Target, a YncE family protein from an unclassified Cryobacterium: MTGTVWVANEDGASLTAIDAASNKVATTLTGLKSPHNVQATADGESVWAVSGSTSMAIKLDASTLAVTGMVATGAMPAHVVVTPDLTTSYTTNNADDTVTAVNASTMQSVATIPVGTGPHGLRPSPDGKWIYVANIGGTILGVVDTATNSQVAEIEVGAAPAQVAFSPDGRFGYAALSGENAVAKVDVATRKLIGKTAVGSRPIQTFVSPDNKYLLLSTRAPTTNHAQQSRS

Starting design, a 79-residue minibinder: GIEVWLFFFKDANGEDMVLFVVIDENGQPYIPPVPLDELDDDDDPDDDDFYEVPVDVDYKDKDGDHTFTVTVSVVRLSR

Folding the sequences together gives this model.
């Protein structure tokens, strides 16, 4: 749980476990085609991954690394998350404009949920009641009710939302707007846009620090094997 | 493109840390964890927008050791 970071190596057909304290690879699990995204469960006992080329969500035992279940998703799954109570996983299907809900114990698909265009990032609210879905092909966040597995609202936030994060108390959502280099702040209780703050170019990922002091956005940086050791 | 992932954890001494993980198709670069409070820019008292934190990435591939910088946008939350 604490100190293990899971990474999906899409072209390497593998998942890597990294010991965060030492920043060293602890193990690599091979044989998972095109893993695009990975999520460790809050209890540290399971890892979920999605495969874009096979349209699968995959569950693994975090200690043994054994695949414990696989379930079909829609086309081109992008991200996978698990509710805080560990009962349900949600996967965005970028090419189908849907979200797949999966019962985590039975590994059965329980719903295919229409959302907006090109869903990419998603996150559960801290209380587990909502999944906010960033529809990167449009301008909205989708709001999915986890009790009904249906979209119950759309929130206009701005161009090309890529990912969403919640404040730790669940009062606010923050959407990275890759299409306008901003982060949108929304009120969870009212489902209304509060405002936008300019950020760096093409924000893709969004995080709120656990102490609620910082909202962090990583941009897609142009880093390649052409990078030279010019800063020593 | 390169994606940068952020993970928050506590180190062995209980200090709040953030780990940046950079993944590309040619290798798996990594960035040493930093204390969370090192992300604070307290020299900008009037900035309600954002500031950028450069994060140096060291990685190794078949051509040797490399260093590049990624930029994380930080918005200070008022609560």
């Amino acid at each position: 749980m604490t100190g293990t970071v899971w990474v999906a190596n899409e072209d390497g057909a593998s998942l890597t476990a990294i010991d965060a304290a030492s920043n060293k690879v602890a193990t690599t699990l091979t044989g998972l085609k095109s893993p695009h995204n990975v999520q460790a469960t809050a209890d540290g006992e399971s890892v979920w991954a999605v495969s874009g080329s096979t349209s699968m969500a995959i569950k693994l035992d975090a200690s043994t690394l054994a695949v414990t279940g696989m379930v079909a998703t829609g086309a081109m799954p992008a991200h996978v998350v698990v509710t805080p109570d560990l009962t349900t996983s949600y996967t965005t299907n970028n090419a189908d404009d849907t979200v797949t809900a999966v019962n985590a114990s039975t590994m059965q698909s329980v719903a295919t949920i229409p959302v907006g265009t090109g869903p990419h990032g998603l996150r559960p609210s801290p209380d587990g009641k909502w999944i906010y879905v960033a529809n990167i092909g449009g301008t909205i966040l989708g709001v999915v009710d986890t009790a009904t597995n249906s979209q119950v609202a759309e929130i206009e936030v701005g161009a090309a939302p890529a990912q969403v994060a919640f404040s730790p108390d669940g009062r606010f959502g923050y959407a990275a707007l890759s299409g306008e280099n901003a982060v949108a702040k929304v009120d969870v209780a009212t489902r209304k846009l509060i405002g936008k703050t300019a950020v760096g170019s093409r924000p893709i990922q969004t995080f709120v620090s656990p102490d609620n002091k910082y909202l962090l956005l990583s941009t897609r940086a142009p880093t390649t094997n052409h990078a030279q050791q010019s800063r020593s | 493109g390169i994606e940068v992932w952020l993970f928050f954890f506590k180190d062995a001494n209980g200090e709040d840390m953030v780990l940046f993980v950079v993944i590309d198709e040619n290798g798996q670069p990594y960035i040493p964890p930093v204390p969370l409070d090192e992300l604070d820019d307290d020299d900008d008292p009037d900035d309600d927008d954002f500031y950028e934190v450069p994060v140096d990435v060291d990685y190794k591939d078949k051509d040797g050791d490399h260093t590049f910088t990624v930029t994380v946008s930080v918005v200070r939350l008022s609560r």

The site spans the target's strands around Phe207 and Tyr214 to Ser218, their neighboring loops, and a second patch running from Val5 to Val25. All structures and outcomes here come from computer prediction, and real binding may differ. Each mutant is compared with its parent, the best design so far.

## Proline 33 to serine

Binder Pro33, in the third strand, rests against the target's Asn23. For predicted binding, is serine here an upgrade or a downgrade?

An upgrade, and this mutant becomes the parent. Ser33 has no lasting contact with the target, but the binder shifts: its Ile31 settles against target Asn23, while its Ser73 loses a hydrogen bond to target Gly200. Removing proline's rigid ring may let the strand lie more comfortably.

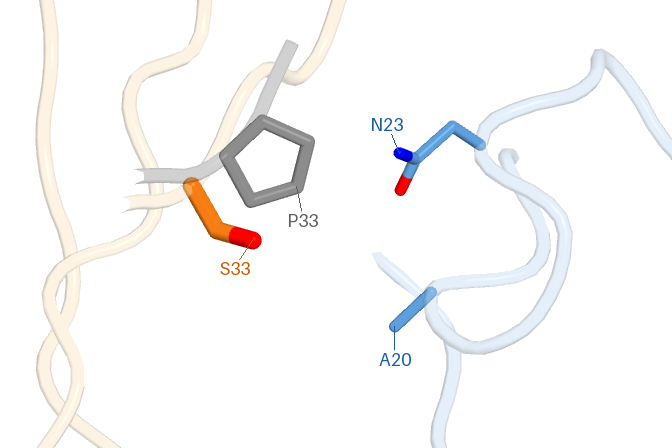
Proline 33 to serine near target Ala20 and Asn23, with the old side chain gray, the new one orange and target residues blue. Each close-up shows one of several predicted models, with close polar atoms joined by dashes; the text counts only contacts that most of the models share.

## Valine 74 to proline

Binder Val74, in the fifth strand, lies against target Tyr214. Does changing it to proline affect predicted binding?

It seems to: binding weakens sharply, and the binder can no longer be placed reliably. Its residues 73 and 75 pair backbone to backbone with target Leu217 and Leu215. A proline between them probably distorts the strand that makes this pairing.

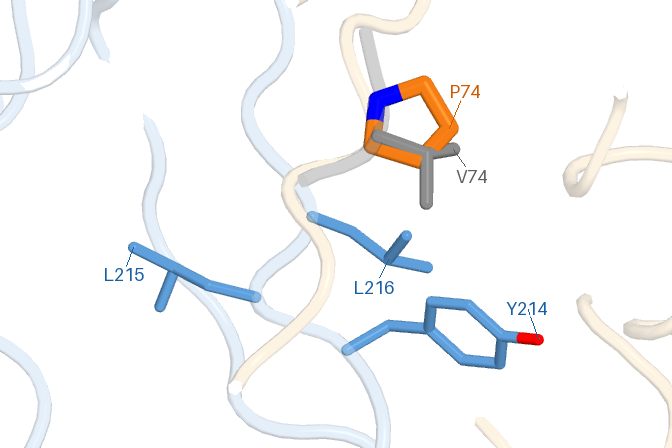
Valine 74 to proline, with target Tyr214, Leu215 and Leu216.

## Valine 74 to threonine

With threonine replacing the same valine beside target Tyr214, is the binder predicted to attach better than before?

No, it attaches less well. Thr74 touches target Tyr214 and Leu216, but binder Val75 loses its packing with target Leu215. Threonine has valine's shape with a hydroxyl in place of a methyl, which is probably unwelcome on this greasy surface.

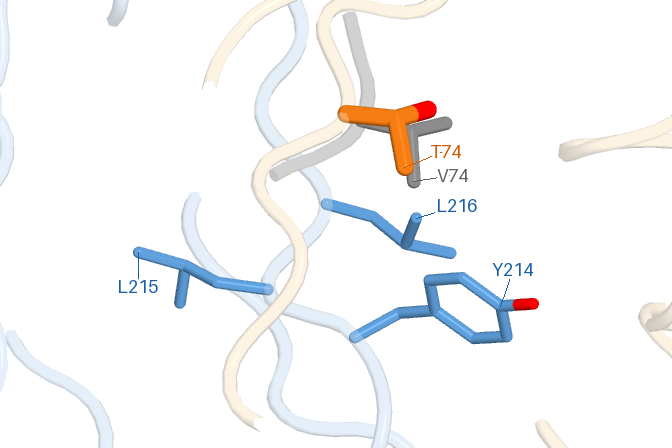
Valine 74 to threonine, with target Tyr214, Leu215 and Leu216.

## Leucine 36 to arginine

Binder Leu36 sits in a loop, against target Ser209 and Tyr214. Is the arginine mutant a predicted upgrade or downgrade?

A downgrade, with no dependable placement on the target. There are no new contacts to judge by, but a long, positively charged side chain may fit poorly where leucine covered the tyrosine.

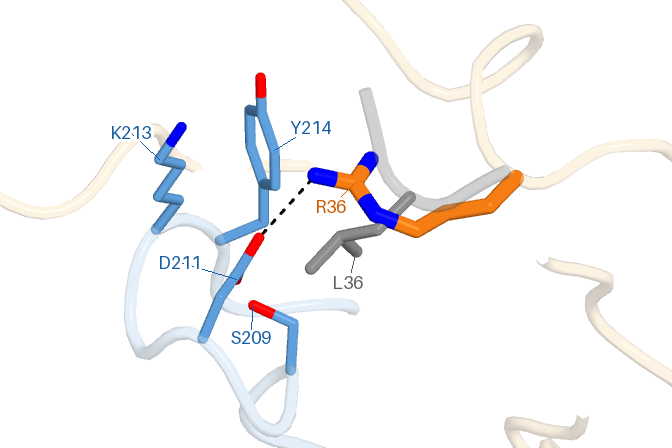
Leucine 36 to arginine, with target Ser209, Asp211, Lys213 and Tyr214.

## Proline 32 to glutamine

Binder Pro32, in the third strand, has no consistent contact with the target. Does glutamine here affect modelled binding?

It seems to: binding improves greatly, and this mutant, which keeps Ser33, becomes the parent. Gln32 only grazes target Asn23, but the binder shifts again, and its Trp5 leaves target Gln205 for Val7, Ala8 and Val38. The gain is probably indirect, with a freer backbone letting the tryptophan find a hydrophobic seat.

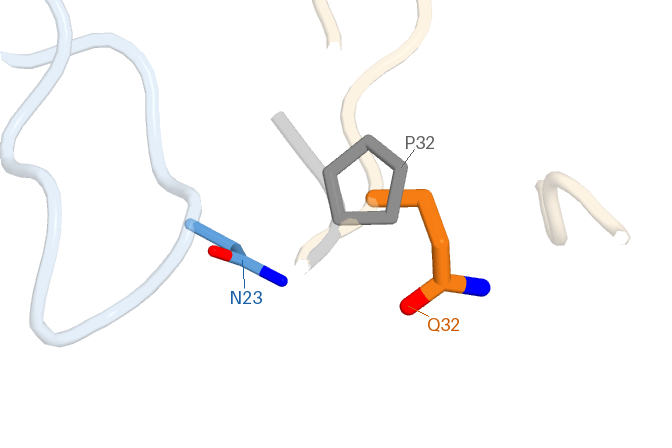
Proline 32 to glutamine, with target Asn23.

## Glutamate 52 to aspartate

Binder Glu52, in the fourth strand, makes no regular contact with the target. With aspartate instead, is the binder expected to attach better?

No, about as before, so the parent stays. Asp52 just brushes target Gly200. Keeping the charge while shortening a peripheral side chain apparently matters little.

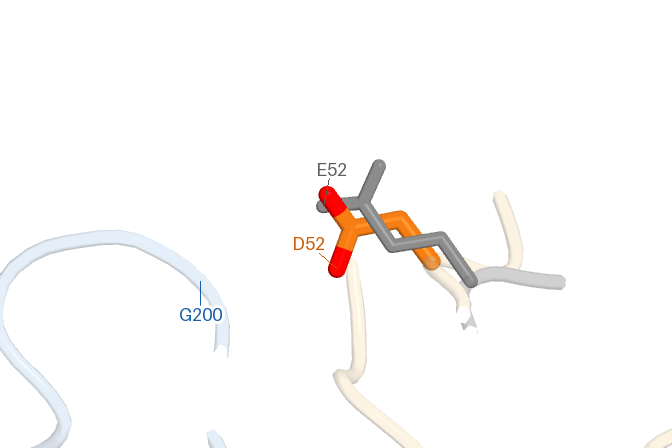
Glutamate 52 to aspartate, with target Gly200.

## Leucine 77 to tyrosine

Binder Leu77, just past the fifth strand, nestles among target Tyr174, Lys213, Tyr214 and Leu215, and forms a backbone hydrogen bond with that lysine. For predicted binding, is tyrosine an upgrade or a downgrade?

A downgrade. Tyr77 touches target Tyr174 and Lys185, but loses the other contacts, including the backbone bond. The ring seems too bulky to sit where leucine does.

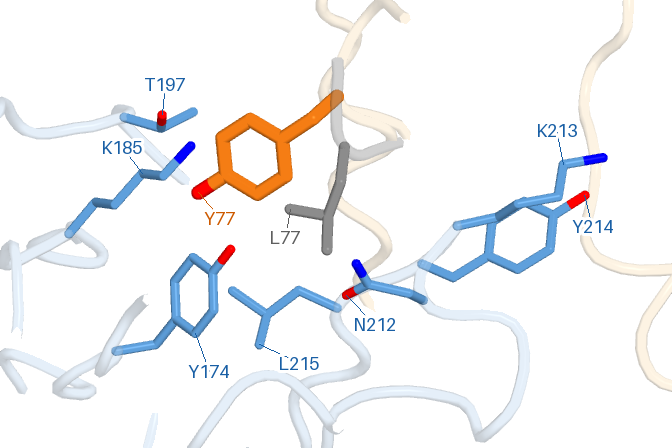
Leucine 77 to tyrosine, with target residues including Tyr174, Lys185, Lys213 and Leu215.

## Arginine 76 to glutamine

Binder Arg76, in the fifth strand, leans on target Tyr214. Does swapping it for glutamine affect predicted binding?

It seems to: binding weakens. Gln76 gives up the tyrosine and only skims target Lys213. Arginine's long chain and flat, charged tip probably cover an aromatic ring better than the shorter glutamine can.

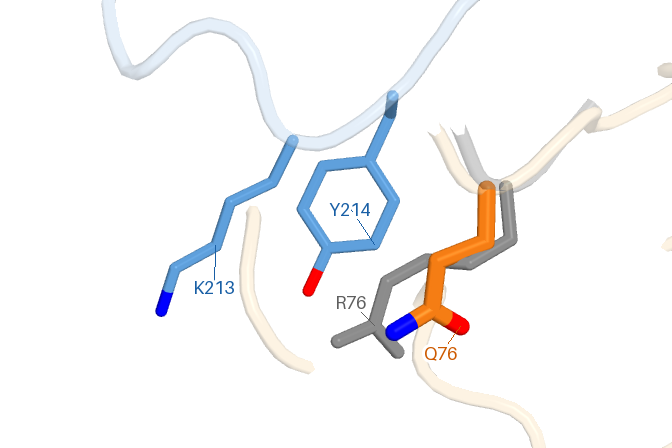
Arginine 76 to glutamine, with target Lys213 and Tyr214.

## Glycine 27 to serine

Binder Gly27, in the third strand, makes glancing contact with target Asn9. Is the serine mutant predicted to attach better?

No, about as before, and the mutation is not kept. Ser27 sits more closely against target Asn9. There appears to be room for a small side chain, but little to gain from it.

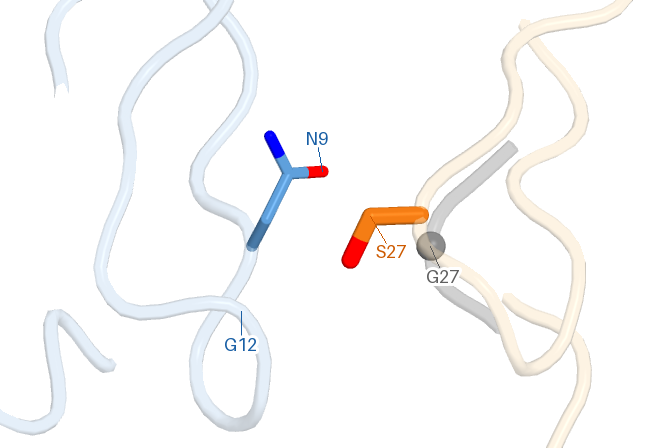
Glycine 27 to serine, with target Asn9 and Gly12.

## Leucine 77 to tryptophan

The parent still has Leu77 among target Tyr174, Lys213, Tyr214 and Leu215. Is tryptophan here a predicted upgrade or downgrade?

A downgrade. Trp77 keeps the backbone bond to target Lys213 and adds a hydrogen bond to the backbone of Asn212, but loses touch with Tyr214. Since tyrosine also does worse, this niche probably suits a compact aliphatic side chain better than a large ring.

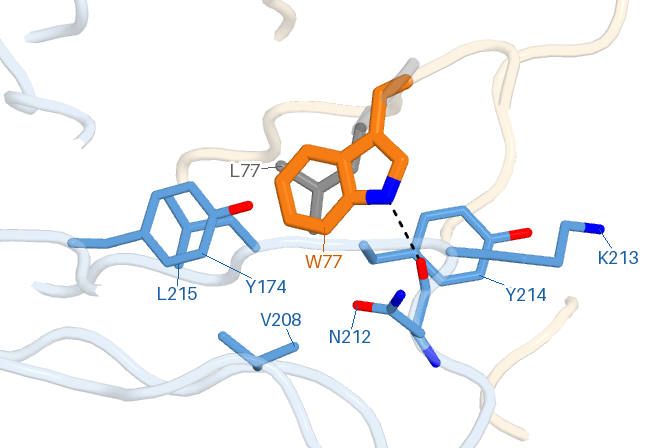
Leucine 77 to tryptophan, with target residues including Tyr174, Asn212, Lys213 and Tyr214.

## Leucine 6 to tyrosine

Binder Leu6, in the first strand, meets target Phe207. Does tyrosine in its place affect computed binding?

It seems to: binding weakens. Tyr6 also reaches target Leu216 and Leu217, hydrogen bonding to the latter's backbone. However, binder Trp5 loses its hold on target Val7, Ala8 and Val38. The larger residue probably costs its neighbor more than it gains for itself.

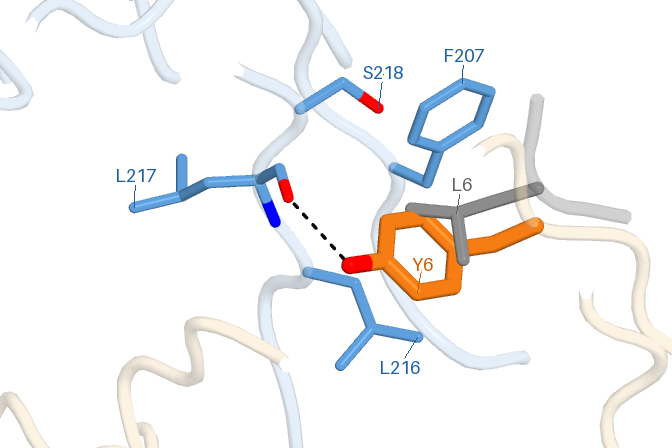
Leucine 6 to tyrosine, with target Phe207, Leu216, Leu217 and Ser218.

## Aspartate 61 to glutamate

Binder Asp61 lies in a loop, clear of the target. With glutamate there, is the binder predicted to attach better?

No, it attaches less well. Glu61 also stays clear, and the contacts offer no explanation. Aspartate often stabilizes turns, so the cost might lie within the binder.

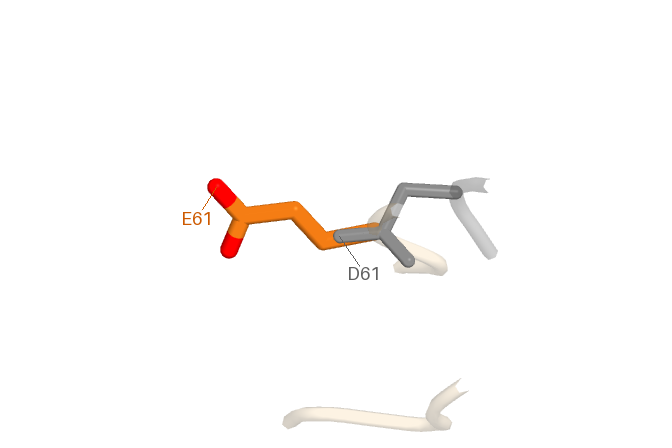
Aspartate 61 to glutamate, with the old binder laid onto the new pose and no target residue near enough to draw.

## Tyrosine 59 to glutamate

Binder Tyr59, in the fourth strand, has no persistent contact with the target. For modelled binding, is glutamate an upgrade or a downgrade?

A downgrade. Glu59 finds no partner either. Among several changes elsewhere, binder Arg76 leaves target Tyr214, but the link to this mutation is unclear.

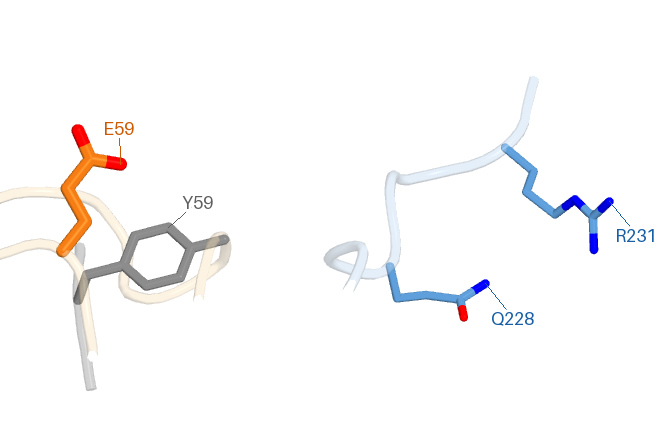
Tyrosine 59 to glutamate, with target Gln228 and Arg231.

## Phenylalanine 9 to asparagine

Binder Phe9, in the first strand, rests on target Ala20. Does changing it to asparagine affect predicted binding?

It seems to: binding weakens. Asn9 on the binder hydrogen bonds to the backbone of target Ala20, while binder Arg76 loses target Tyr214. A polar bond likely fails to repay the loss of the ring's hydrophobic cover.

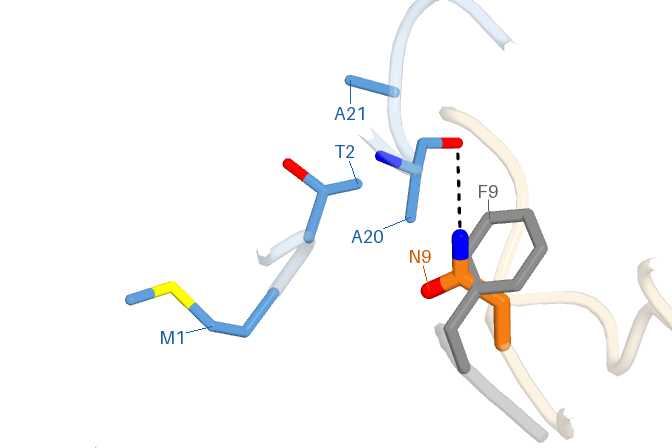
Phenylalanine 9 to asparagine, with target Met1, Thr2, Ala20 and Ala21.

## Tyrosine 30 to phenylalanine

In the parent, Tyr30 of the third strand does not reliably touch the target. Is the phenylalanine mutant expected to attach better?

No, about as before, so the parent is unchanged. Phe30 has no regular partner either, suggesting that the missing hydroxyl contributes little.

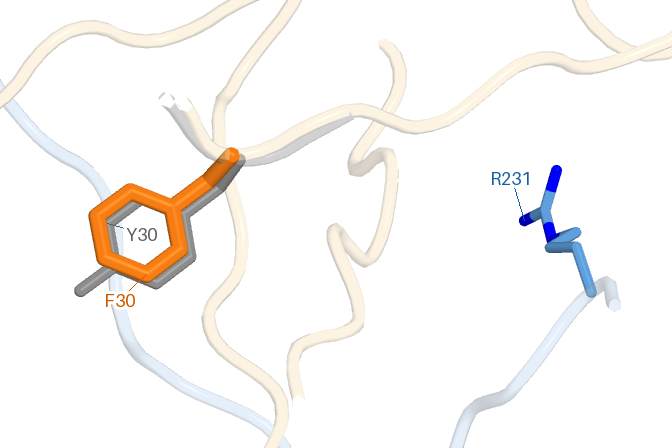
Tyrosine 30 to phenylalanine, with target Arg231.

## Phenylalanine 50 to tyrosine

Binder Phe50, in the fourth strand, lies over target Val199 and Gly200. For predicted binding, is tyrosine an upgrade or a downgrade?

Neither; it is a sideways move and is not carried forward. Tyr50 keeps both contacts and adds a hydrogen bond to the backbone of target Gly200. That bond may simply replace one to water, leaving the ring to do the work.

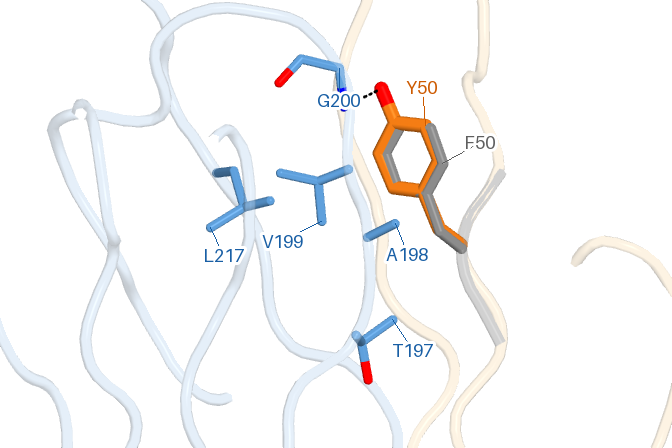
Phenylalanine 50 to tyrosine, with target residues including Val199 and Gly200.

## Leucine 39 to tyrosine

Binder Leu39 reaches from a loop to target Leu216. Does tyrosine here affect modelled binding?

It seems to: binding weakens greatly. Tyr39 fails to keep hold of the target. Binder Leu36 also loses target Ser209, and binder Arg76 loses target Tyr214. The ring probably cannot fit the leucine's space and unsettles the surrounding cluster.

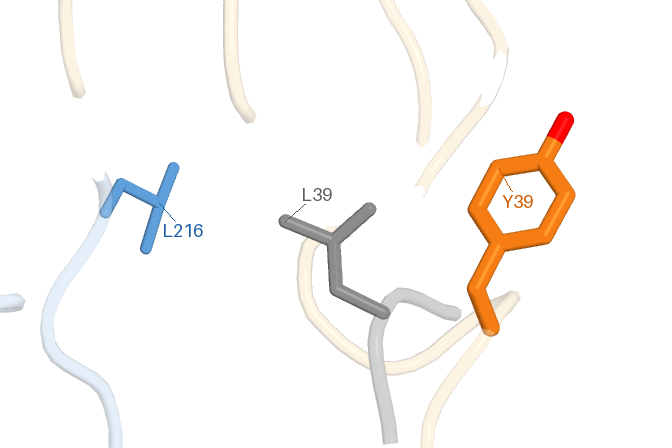
Leucine 39 to tyrosine, with target Leu216.

## Tyrosine 59 to arginine

Binder Tyr59 still lacks a regular partner on the target. With arginine instead, is the binder predicted to attach better?

No, about as before, and the parent stays. Arg59 makes no lasting contact either. The tyrosine ring thus seems dispensable, and glutamate's poorer result may reflect its negative charge in an already acidic binder, though the contacts cannot settle this.

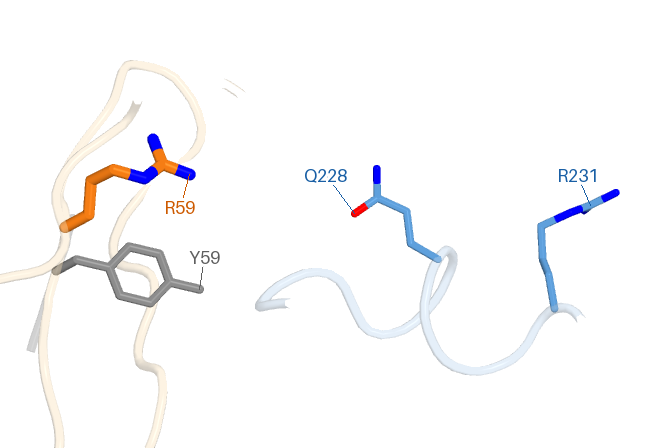
Tyrosine 59 to arginine, with target Gln228 and Arg231.

## What the target wants

The best design combines proline 33 to serine with proline 32 to glutamine. It is predicted to bind far better than the start, with a confidently modelled interface in which binder Ser33 now hydrogen bonds to target Asn23.

Its sequence: GIEVWLFFFKDANGEDMVLFVVIDENGQPYIQSVPLDELDDDDDPDDDDFYEVPVDVDYKDKDGDHTFTVTVSVVRLSR

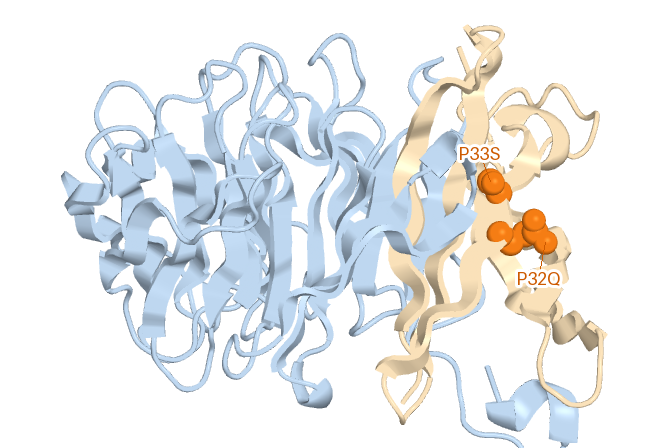
The final complex, with the target pale blue, the binder pale orange and the side chains that differ from the start as orange spheres.

The predictions favor an undistorted binder strand whose Ser73, Val75 and Leu77 pair through their backbones with target Leu217, Leu215 and Lys213. Around target Phe207, Tyr214 and Leu216, they favor compact hydrophobic side chains: leucine at binder positions 6, 36, 39 and 77, and valine at 74. Binder Phe8 adds to this cluster, while Arg76 and Asp40 engage target Tyr214.

Elsewhere, the predicted interface relies on binder aromatics: Trp5 against target Val7, Ala8 and Val38, Phe9 against target Ala20, and either phenylalanine or tyrosine at 50 over target Val199 and Gly200. The binder's third strand does better with glutamine and serine than with prolines at 32 and 33.

The predictions argue against large rings at binder positions 6, 39 and 77, proline or threonine at 74, arginine at 36, glutamine at 76, asparagine at 9 and, for less clear reasons, glutamate at 59 or 61. They favor preserving snug hydrophobic packing over adding a hydrogen bond at its expense.